# Editing a minibinder against an Aeromicrobium DUF306 domain-containing protein

The target, a DUF306 domain-containing protein from Aeromicrobium: MVVALVVGTALAVGGCQGGSSHPAPSASSSPPTAHDATRAEVVGLWTAGRSSSRLPVQVELRADGGVSGSDGCNSFSGRRWSLDGDRVRLRGAPLTSLVACSTVPGQWLSESSSFRVEEGRLVALDRRHEPLGSLSRTSS

The starting binder, 67 residues long: SDFEKIKKYYKSKGINLGPGFKYVYEEVKKENPGKSPKEIYELFYKRLEKNTPPEQLEILKEFIELQ

A model of the two together, with the target as the first chain:
Amino acid sequence: MVVALVVGTALAVGGCQGGSSHPAPSASSSPPTAHDATRAEVVGLWTAGRSSSRLPVQVELRADGGVSGSDGCNSFSGRRWSLDGDRVRLRGAPLTSLVACSTVPGQWLSESSSFRVEEGRLVALDRRHEPLGSLSRTSS
Amino acid sequence: SDFEKIKKYYKSKGINLGPGFKYVYEEVKKENPGKSPKEIYELFYKRLEKNTPPEQLEILKEFIELQ
């Protein structure tokens, strides 16, 4: 389902073909396809999986503004999220468990400062807004 | 940085420290301005003592003794 939220698009997006090279990012500094993110688009549980790691790689953006999750090795909580244009900003100091693992597949998630919302995916970003990894909704 | 030396030592043992360890390390530094790196390592060890598996604490103890 193309999120109607991409809407402006949908409207008709589908353009005839829809899929192509989606998403042609356009004017990007405040992109139209990257409409402002909404709470409905972001609230929920997002995962990048759990191969052989101790914990899954996932984040929950709670309706009350809380953030919790795990990076494959340790859980984290204590930060809060808010919407900032097409992005989700994380604020606050994390509380984490303290286990050292041989594998930490989601370390990029623990080190993310924001996310960008893209049609049902949550793309984690570093401080320079470069992509670090992505997550999908678990109830997709 | 002085925390990165710890990370490298753990990595030499095949173990990666998650970001939470750095967060705790920085709290210890902030609470103890003016202490030498080795003093901070010892305080970090103490902070972790109750909440970190003993096997992992031993790796930190080894690191500190090499400093």

The target site is mostly loop: Asp71, Asn74 and much of the stretch from Ala93 to Val104, plus Ser110 in a helix. All structures and outcomes here are computed, and none is measured. Each variant edits the running best, initially the starting binder, which has no reliably modelled position on the target.

## Tyr10→Thr + Val24→Tyr

Problem: Categorise Tyr10→Thr + Val24→Tyr: predicted to enhance affinity, reduce it, or neither?

Solution: Predicted to reduce it. Helix 1 loses an aromatic ring and helix 2 gains one, but the binder's placement remains uncertain.

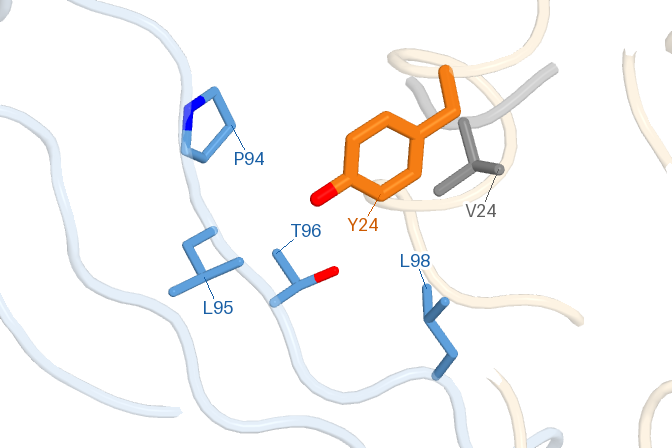
Val24→Tyr near target Pro94, Leu95, Thr96 and Leu98, with the old side chain gray, the new one orange and target residues blue. Each close-up shows one of several predicted models, with close polar atoms joined by dashes; the text follows the consensus of the predictions, so the two can differ.

## Tyr10→His + Leu17→Ile

Problem: Is Tyr10→His + Leu17→Ile predicted to bind less well than the running best?

Solution: Yes, weaker binding is predicted. Helix 1 takes a smaller ring and a loop residue branches closer to its backbone, with no dependable contacts to explain the decline.

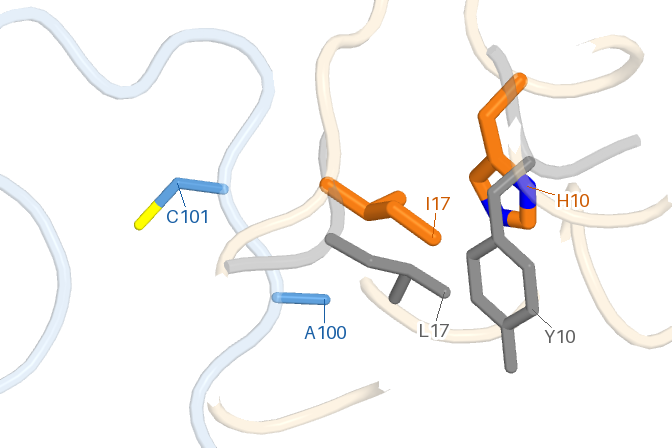
Leu17→Ile and Tyr10→His with target Ala100 and Cys101.

## Tyr10→Arg + Val24→Thr

Problem: Claim: Tyr10→Arg + Val24→Thr is predicted to bind better than the running best. Agree or disagree?

Solution: Disagree; it is predicted to bind worse. Both positions become more polar, and the binder still finds no clear position.

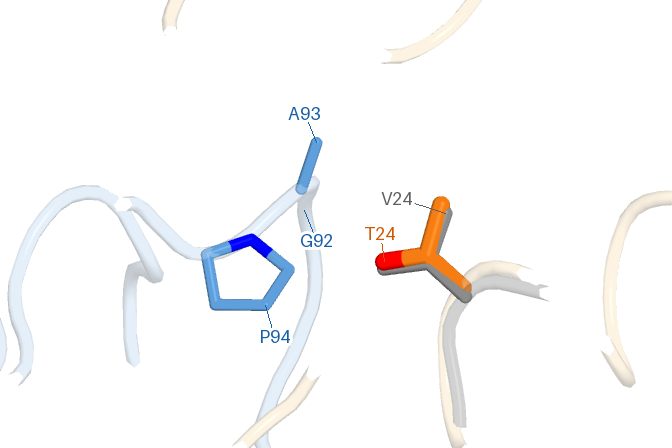
Val24→Thr with target Gly92, Ala93 and Pro94, the old binder overlaid on the new pose.

## Asn16→Asp + Phe21→Leu

Problem: Is Asn16→Asp + Phe21→Leu predicted to be affinity-enhancing, affinity-reducing or affinity-neutral?

Solution: Affinity-reducing, by prediction. A loop gains negative charge and helix 2 loses a ring, while the docking stays unresolved.

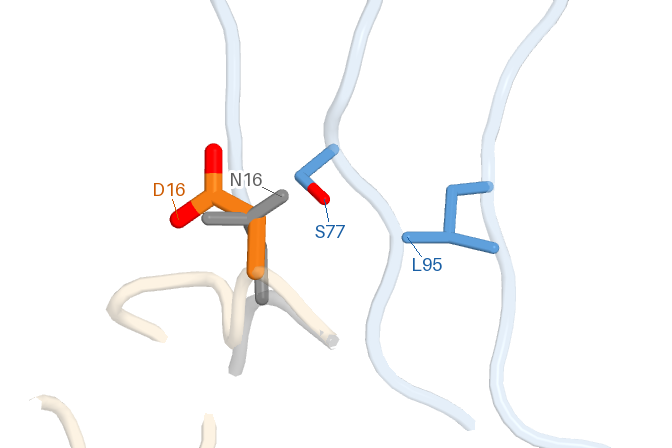
Asn16→Asp with target Ser77 and Leu95, the old binder overlaid on the new pose.

## Leu17→Ile + Leu48→Phe

Problem: Is weaker binding predicted for Leu17→Ile + Leu48→Phe?

Solution: Yes, that is the prediction. The loop and helix 3 positions stay hydrophobic but change shape, and no trustworthy interface emerges.

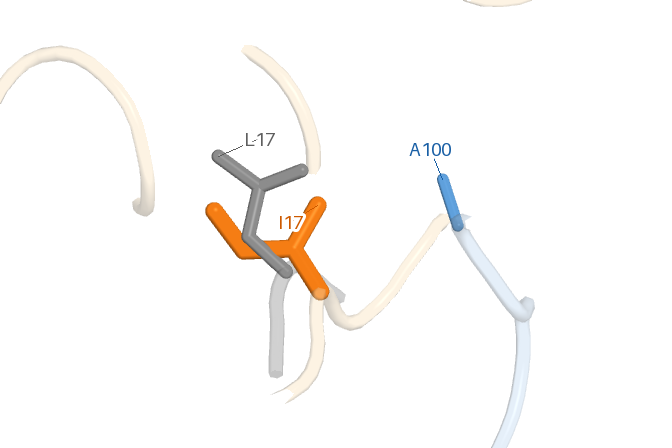
Leu17→Ile with target Ala100.

## Asn16→Trp + Phe21→Met

Problem: Claim: Asn16→Trp + Phe21→Met improves predicted binding. Agree or disagree?

Solution: Disagree; predicted binding worsens. A bulky ring in the loop and a flexible side chain in helix 2 leave the binder unplaced.

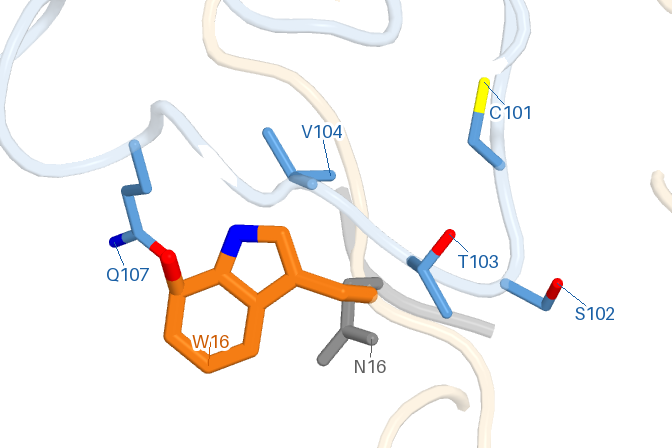
Asn16→Trp with target Cys101, Ser102, Thr103, Val104 and Gln107.

## Leu48→Phe

Problem: Categorise Leu48→Phe alone: does computed affinity rise, fall or hold?

Solution: Computed affinity falls. The larger helix 3 side chain is unfavorable even without Ile17, though no reliable contacts show why.

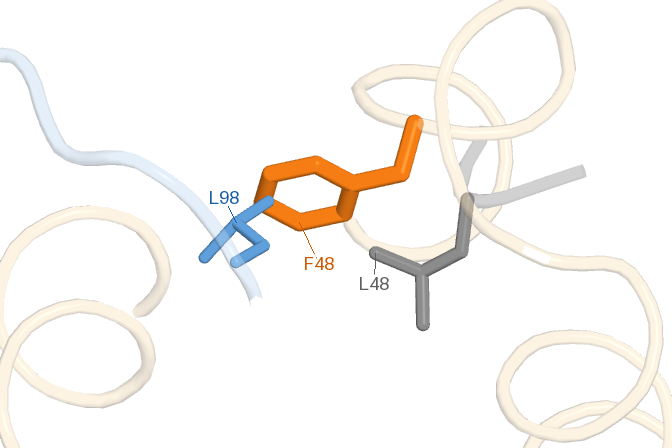
Leu48→Phe with target Leu98.

## Gly14→Leu + Val24→Ser

Problem: Would Gly14→Leu + Val24→Ser be predicted to bind less well?

Solution: Yes, poorer binding is predicted. Replacing glycine can restrict a loop, and serine offers helix 2 less hydrophobic surface, but the modelled complex is too uncertain to implicate either.

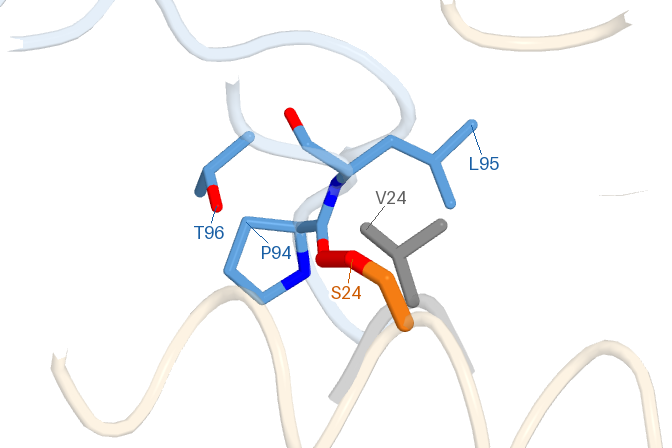
Val24→Ser with target Pro94, Leu95 and Thr96, the old binder overlaid on the new pose.

## Gln56→Leu

Problem: Claim: Gln56→Leu makes a better predicted binder. Agree or disagree?

Solution: Disagree; it makes a worse one in the model. Helix 4 gives up a hydrogen-bonding amide, and the binder's position remains in doubt.

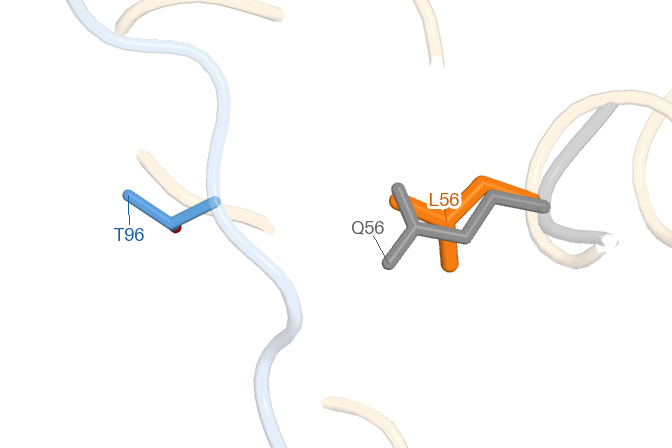
Gln56→Leu with target Thr96, the old binder overlaid on the new pose.

## Tyr23→Met

Problem: Is Tyr23→Met predicted to enhance affinity, reduce it, or neither?

Solution: Predicted to reduce it. Helix 2 loses a ring and its hydroxyl, again without a settled interface to interpret.

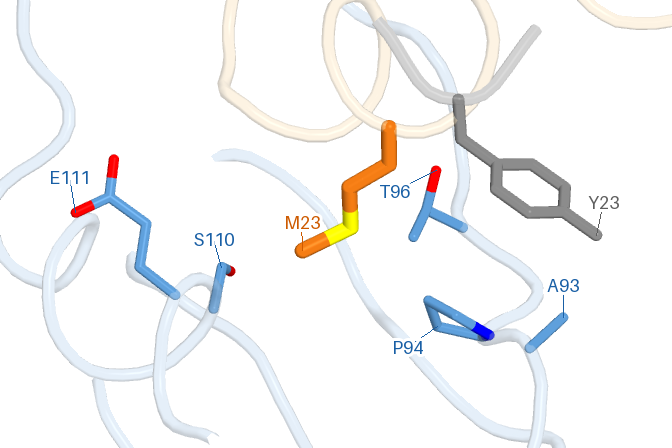
Tyr23→Met with target Ala93, Pro94, Thr96, Ser110 and Glu111.

## Asn51→Lys

Problem: Is Asn51→Lys predicted to bind less well than the running best?

Solution: No; far better binding is predicted. The binder now docks convincingly, with Lys51, in the loop after helix 3, resting against target Leu98. Lysine's long hydrocarbon stem can plausibly cover a leucine while its charged tip stays in water. The edit is carried forward.

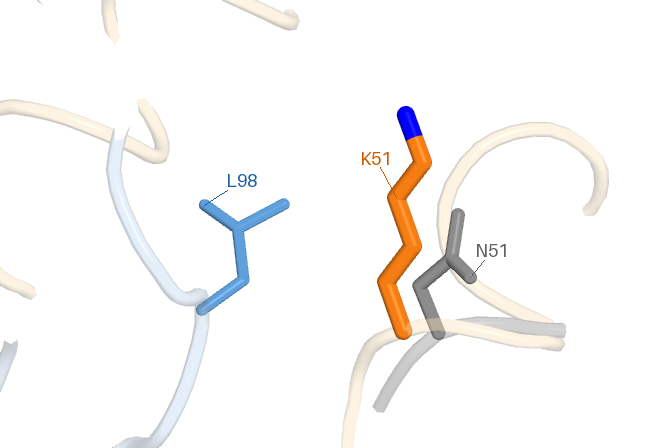
Asn51→Lys with target Leu98.

## Phe21→Trp

Problem: Claim: Phe21→Trp is predicted to bind better than the running best. Agree or disagree?

Solution: Disagree; it is predicted to bind far worse. Phe21 in helix 2 lies against target Leu98, Val99 and Ala100, and with tryptophan the well-defined docking disappears. The larger ring may not fit among its present neighbors.

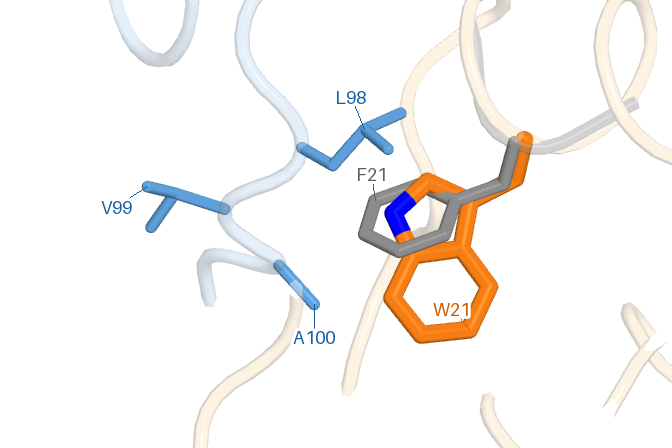
Phe21→Trp with target Leu98, Val99 and Ala100.

## Ile15→Leu + Phe21→Trp

Problem: Categorise Ile15→Leu + Phe21→Trp: does computed affinity rise, fall or hold?

Solution: Computed affinity rises sharply. In the binder's loop, Ile15 touches target Ala100, whereas Leu15 also reaches Cys101. Trp21 keeps phenylalanine's three contacts and adds a hydrogen bond to the target's Val99 backbone, which its ring NH makes possible. Binder Asn16 gains a bond to the target's Cys101 backbone, and binder Leu48 now meets target Leu98.

Since Trp21 alone is unfavorable, leucine's different branching may make room for it, although Leu15 is never tested alone. Both edits are carried forward.

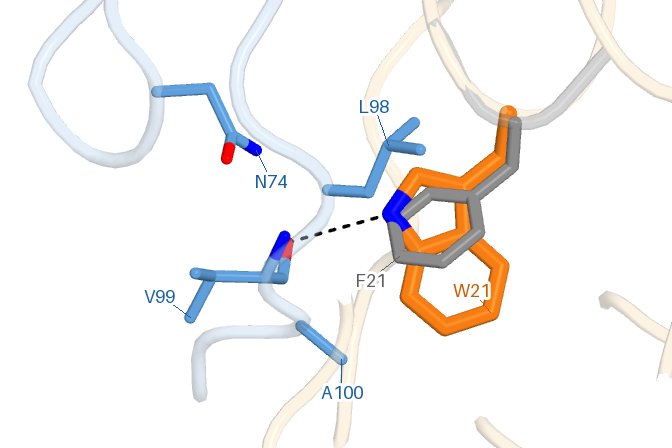
Phe21→Trp with target Asn74, Leu98, Val99 and Ala100.

## Lys51→Glu + Gln56→Lys

Problem: Is weaker binding predicted for Lys51→Glu + Gln56→Lys?

Solution: Yes, much weaker binding is predicted. Lys51 covers target Leu98, and Gln56 both touches target Ala100 and hydrogen-bonds to its backbone; neither replacement holds a lasting contact. Binder Trp21 also loses its hydrogen bond and its packing with target Val99 and Ala100. The new charges may suit this nonpolar patch poorly, but their effects cannot be separated.

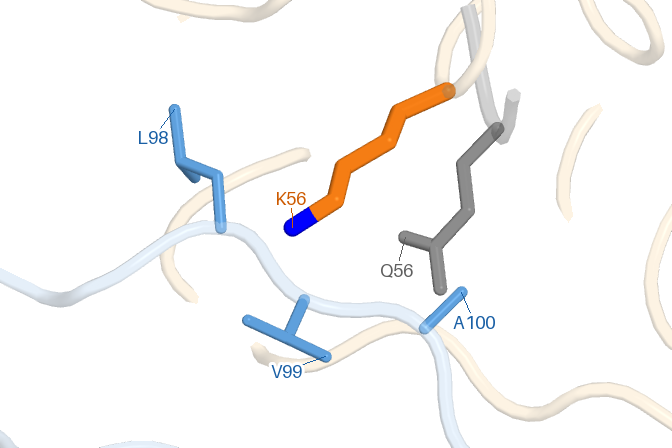
Gln56→Lys with target Leu98, Val99 and Ala100.

## Val24→Gln + Thr52→Tyr

Problem: Claim: Val24→Gln + Thr52→Tyr improves predicted binding. Agree or disagree?

Solution: Disagree; predicted binding is far worse. Val24 touches the target's Leu98, and Thr52, in a loop, hydrogen-bonds to that residue's backbone. The variant has no reliable docking. Tyrosine may be too long to reproduce threonine's bond, or glutamine too polar beside the leucine.

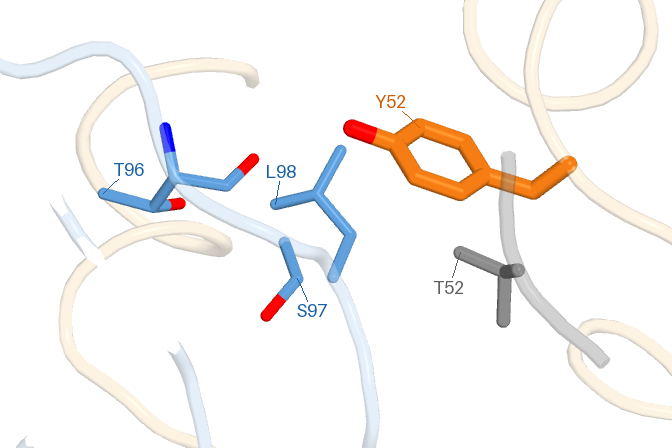
Thr52→Tyr with target Thr96, Ser97 and Leu98, the variant overlaid on the earlier design's pose.

## Asn16→Leu + Gln56→Phe

Problem: Is Asn16→Leu + Gln56→Phe predicted to be affinity-enhancing, affinity-reducing or affinity-neutral?

Solution: About affinity-neutral, by prediction. Leu16 keeps the backbone-to-backbone bond with target Cys101, but swaps asparagine's side-chain bonds to the Cys101 and Ser102 backbone for packing against target Ser102, Thr103 and Val104. Phe56 loses the bond to target Ala100 and lies against both Val99 and Ala100.

Binder Thr52 likewise trades its bond to target Leu98 for packing, while binder Tyr10 and Trp21 lose touch with target Ala100. The new packing seems to roughly offset the losses, and the running best stays.

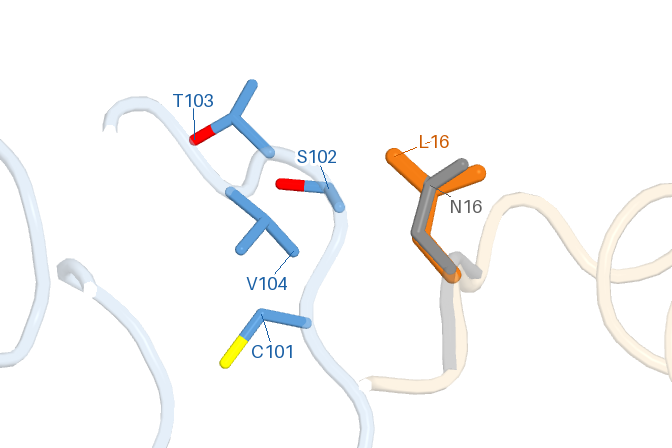
Asn16→Leu with target Cys101, Ser102, Thr103 and Val104.

## Asn16→Asp + Leu48→Glu

Problem: Would Asn16→Asp + Leu48→Glu be predicted to bind less well?

Solution: Yes, far weaker binding is predicted. Asp16 retains only the backbone-to-backbone bond with target Cys101. It cannot donate side-chain hydrogen bonds as asparagine does, and it adds none of leucine's packing. Glu48 still touches target Leu98, but brings a charge beside a hydrophobic side chain. Either edit could be costly.

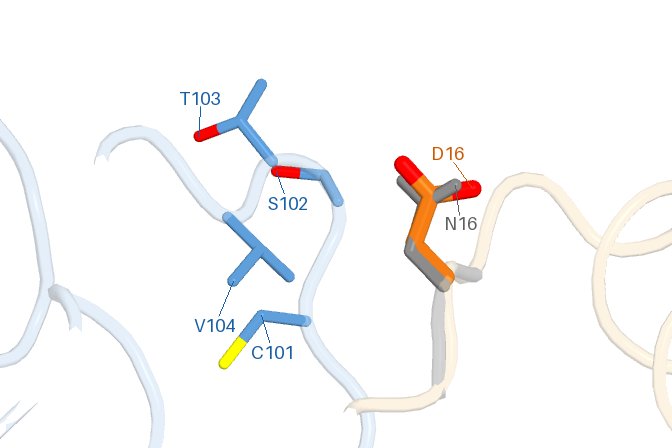
Asn16→Asp with target Cys101, Ser102, Thr103 and Val104.

## Leu15→Phe + Lys51→Val

Problem: Claim: Leu15→Phe + Lys51→Val makes a better predicted binder. Agree or disagree?

Solution: Disagree; it is predicted to bind worse. Phe15 still meets target Ala100 and Cys101, and Val51 still meets target Leu98, but binder Asn16 loses its side-chain bond to the target's Cys101 backbone. The bulkier ring may shift its neighbor, or the shorter valine may cover Leu98 less well.

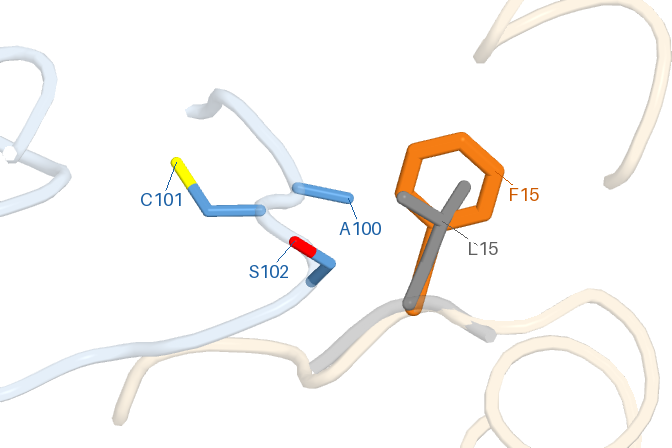
Leu15→Phe with target Ala100, Cys101 and Ser102.

## Tyr23→Gln + Val24→Leu

Problem: Categorise Tyr23→Gln + Val24→Leu: predicted to enhance affinity, reduce it, or neither?

Solution: Predicted to enhance it. Tyr23 only grazes target Pro94, whereas Gln23 hydrogen-bonds to its backbone. Leu24 makes less contact with target Leu98 than valine does. The new bond is a plausible source of the gain, though leucine also suits a helix better and neither edit is tested alone. Both are carried forward.

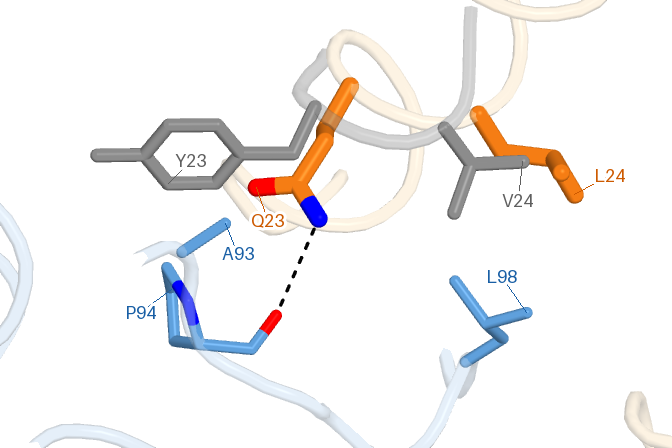
Tyr23→Gln and Val24→Leu with target Ala93, Pro94 and Leu98.

## The resulting design

The best design overall carries Ile15→Leu + Phe21→Trp + Tyr23→Gln + Val24→Leu + Asn51→Lys. It has a confidently modelled interface and is predicted to bind far better than the start.

Its sequence: SDFEKIKKYYKSKGLNLGPGWKQLYEEVKKENPGKSPKEIYELFYKRLEKKTPPEQLEILKEFIELQ

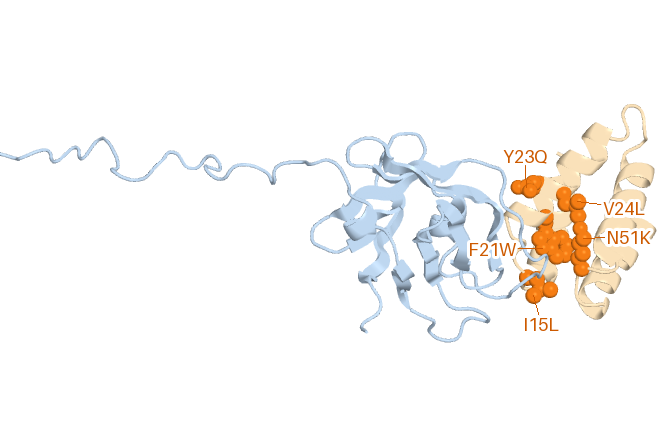
The whole final complex, with the target pale blue, the binder pale orange and side chains that differ from the start as orange spheres.

## What this target wants from a binder

The predictions favor nonpolar cover for the target's Leu98 to Cys101 stretch. Binder Trp21, Leu48 and the stem of Lys51 surround target Leu98. Binder Trp21 and Pro53 meet target Val99, and binder Tyr10, Leu15, Trp21 and Gln56 meet target Ala100. Leu15 extends to target Cys101, and further out binder Pro19 rests on target Ser110.

They also favor uncharged hydrogen-bonding partners for the target's loop backbone: binder Gln23 for target Pro94, Thr52 for Leu98, Trp21 for Val99, Gln56 for Ala100, and Asn16 for Cys101 and Ser102. Hydrophobic residues at 16 and 56 together are tolerated, without a gain.

The predictions disfavor Trp21 beside Ile15, so positions 15 and 21 are best chosen together. They also disfavor variants with new charges at 16 and 48, or with Glu51 and Lys56, as well as Gln24 with Tyr52 and Phe15 with Val51. Those warnings apply to the pairs, since the individual edits are not isolated.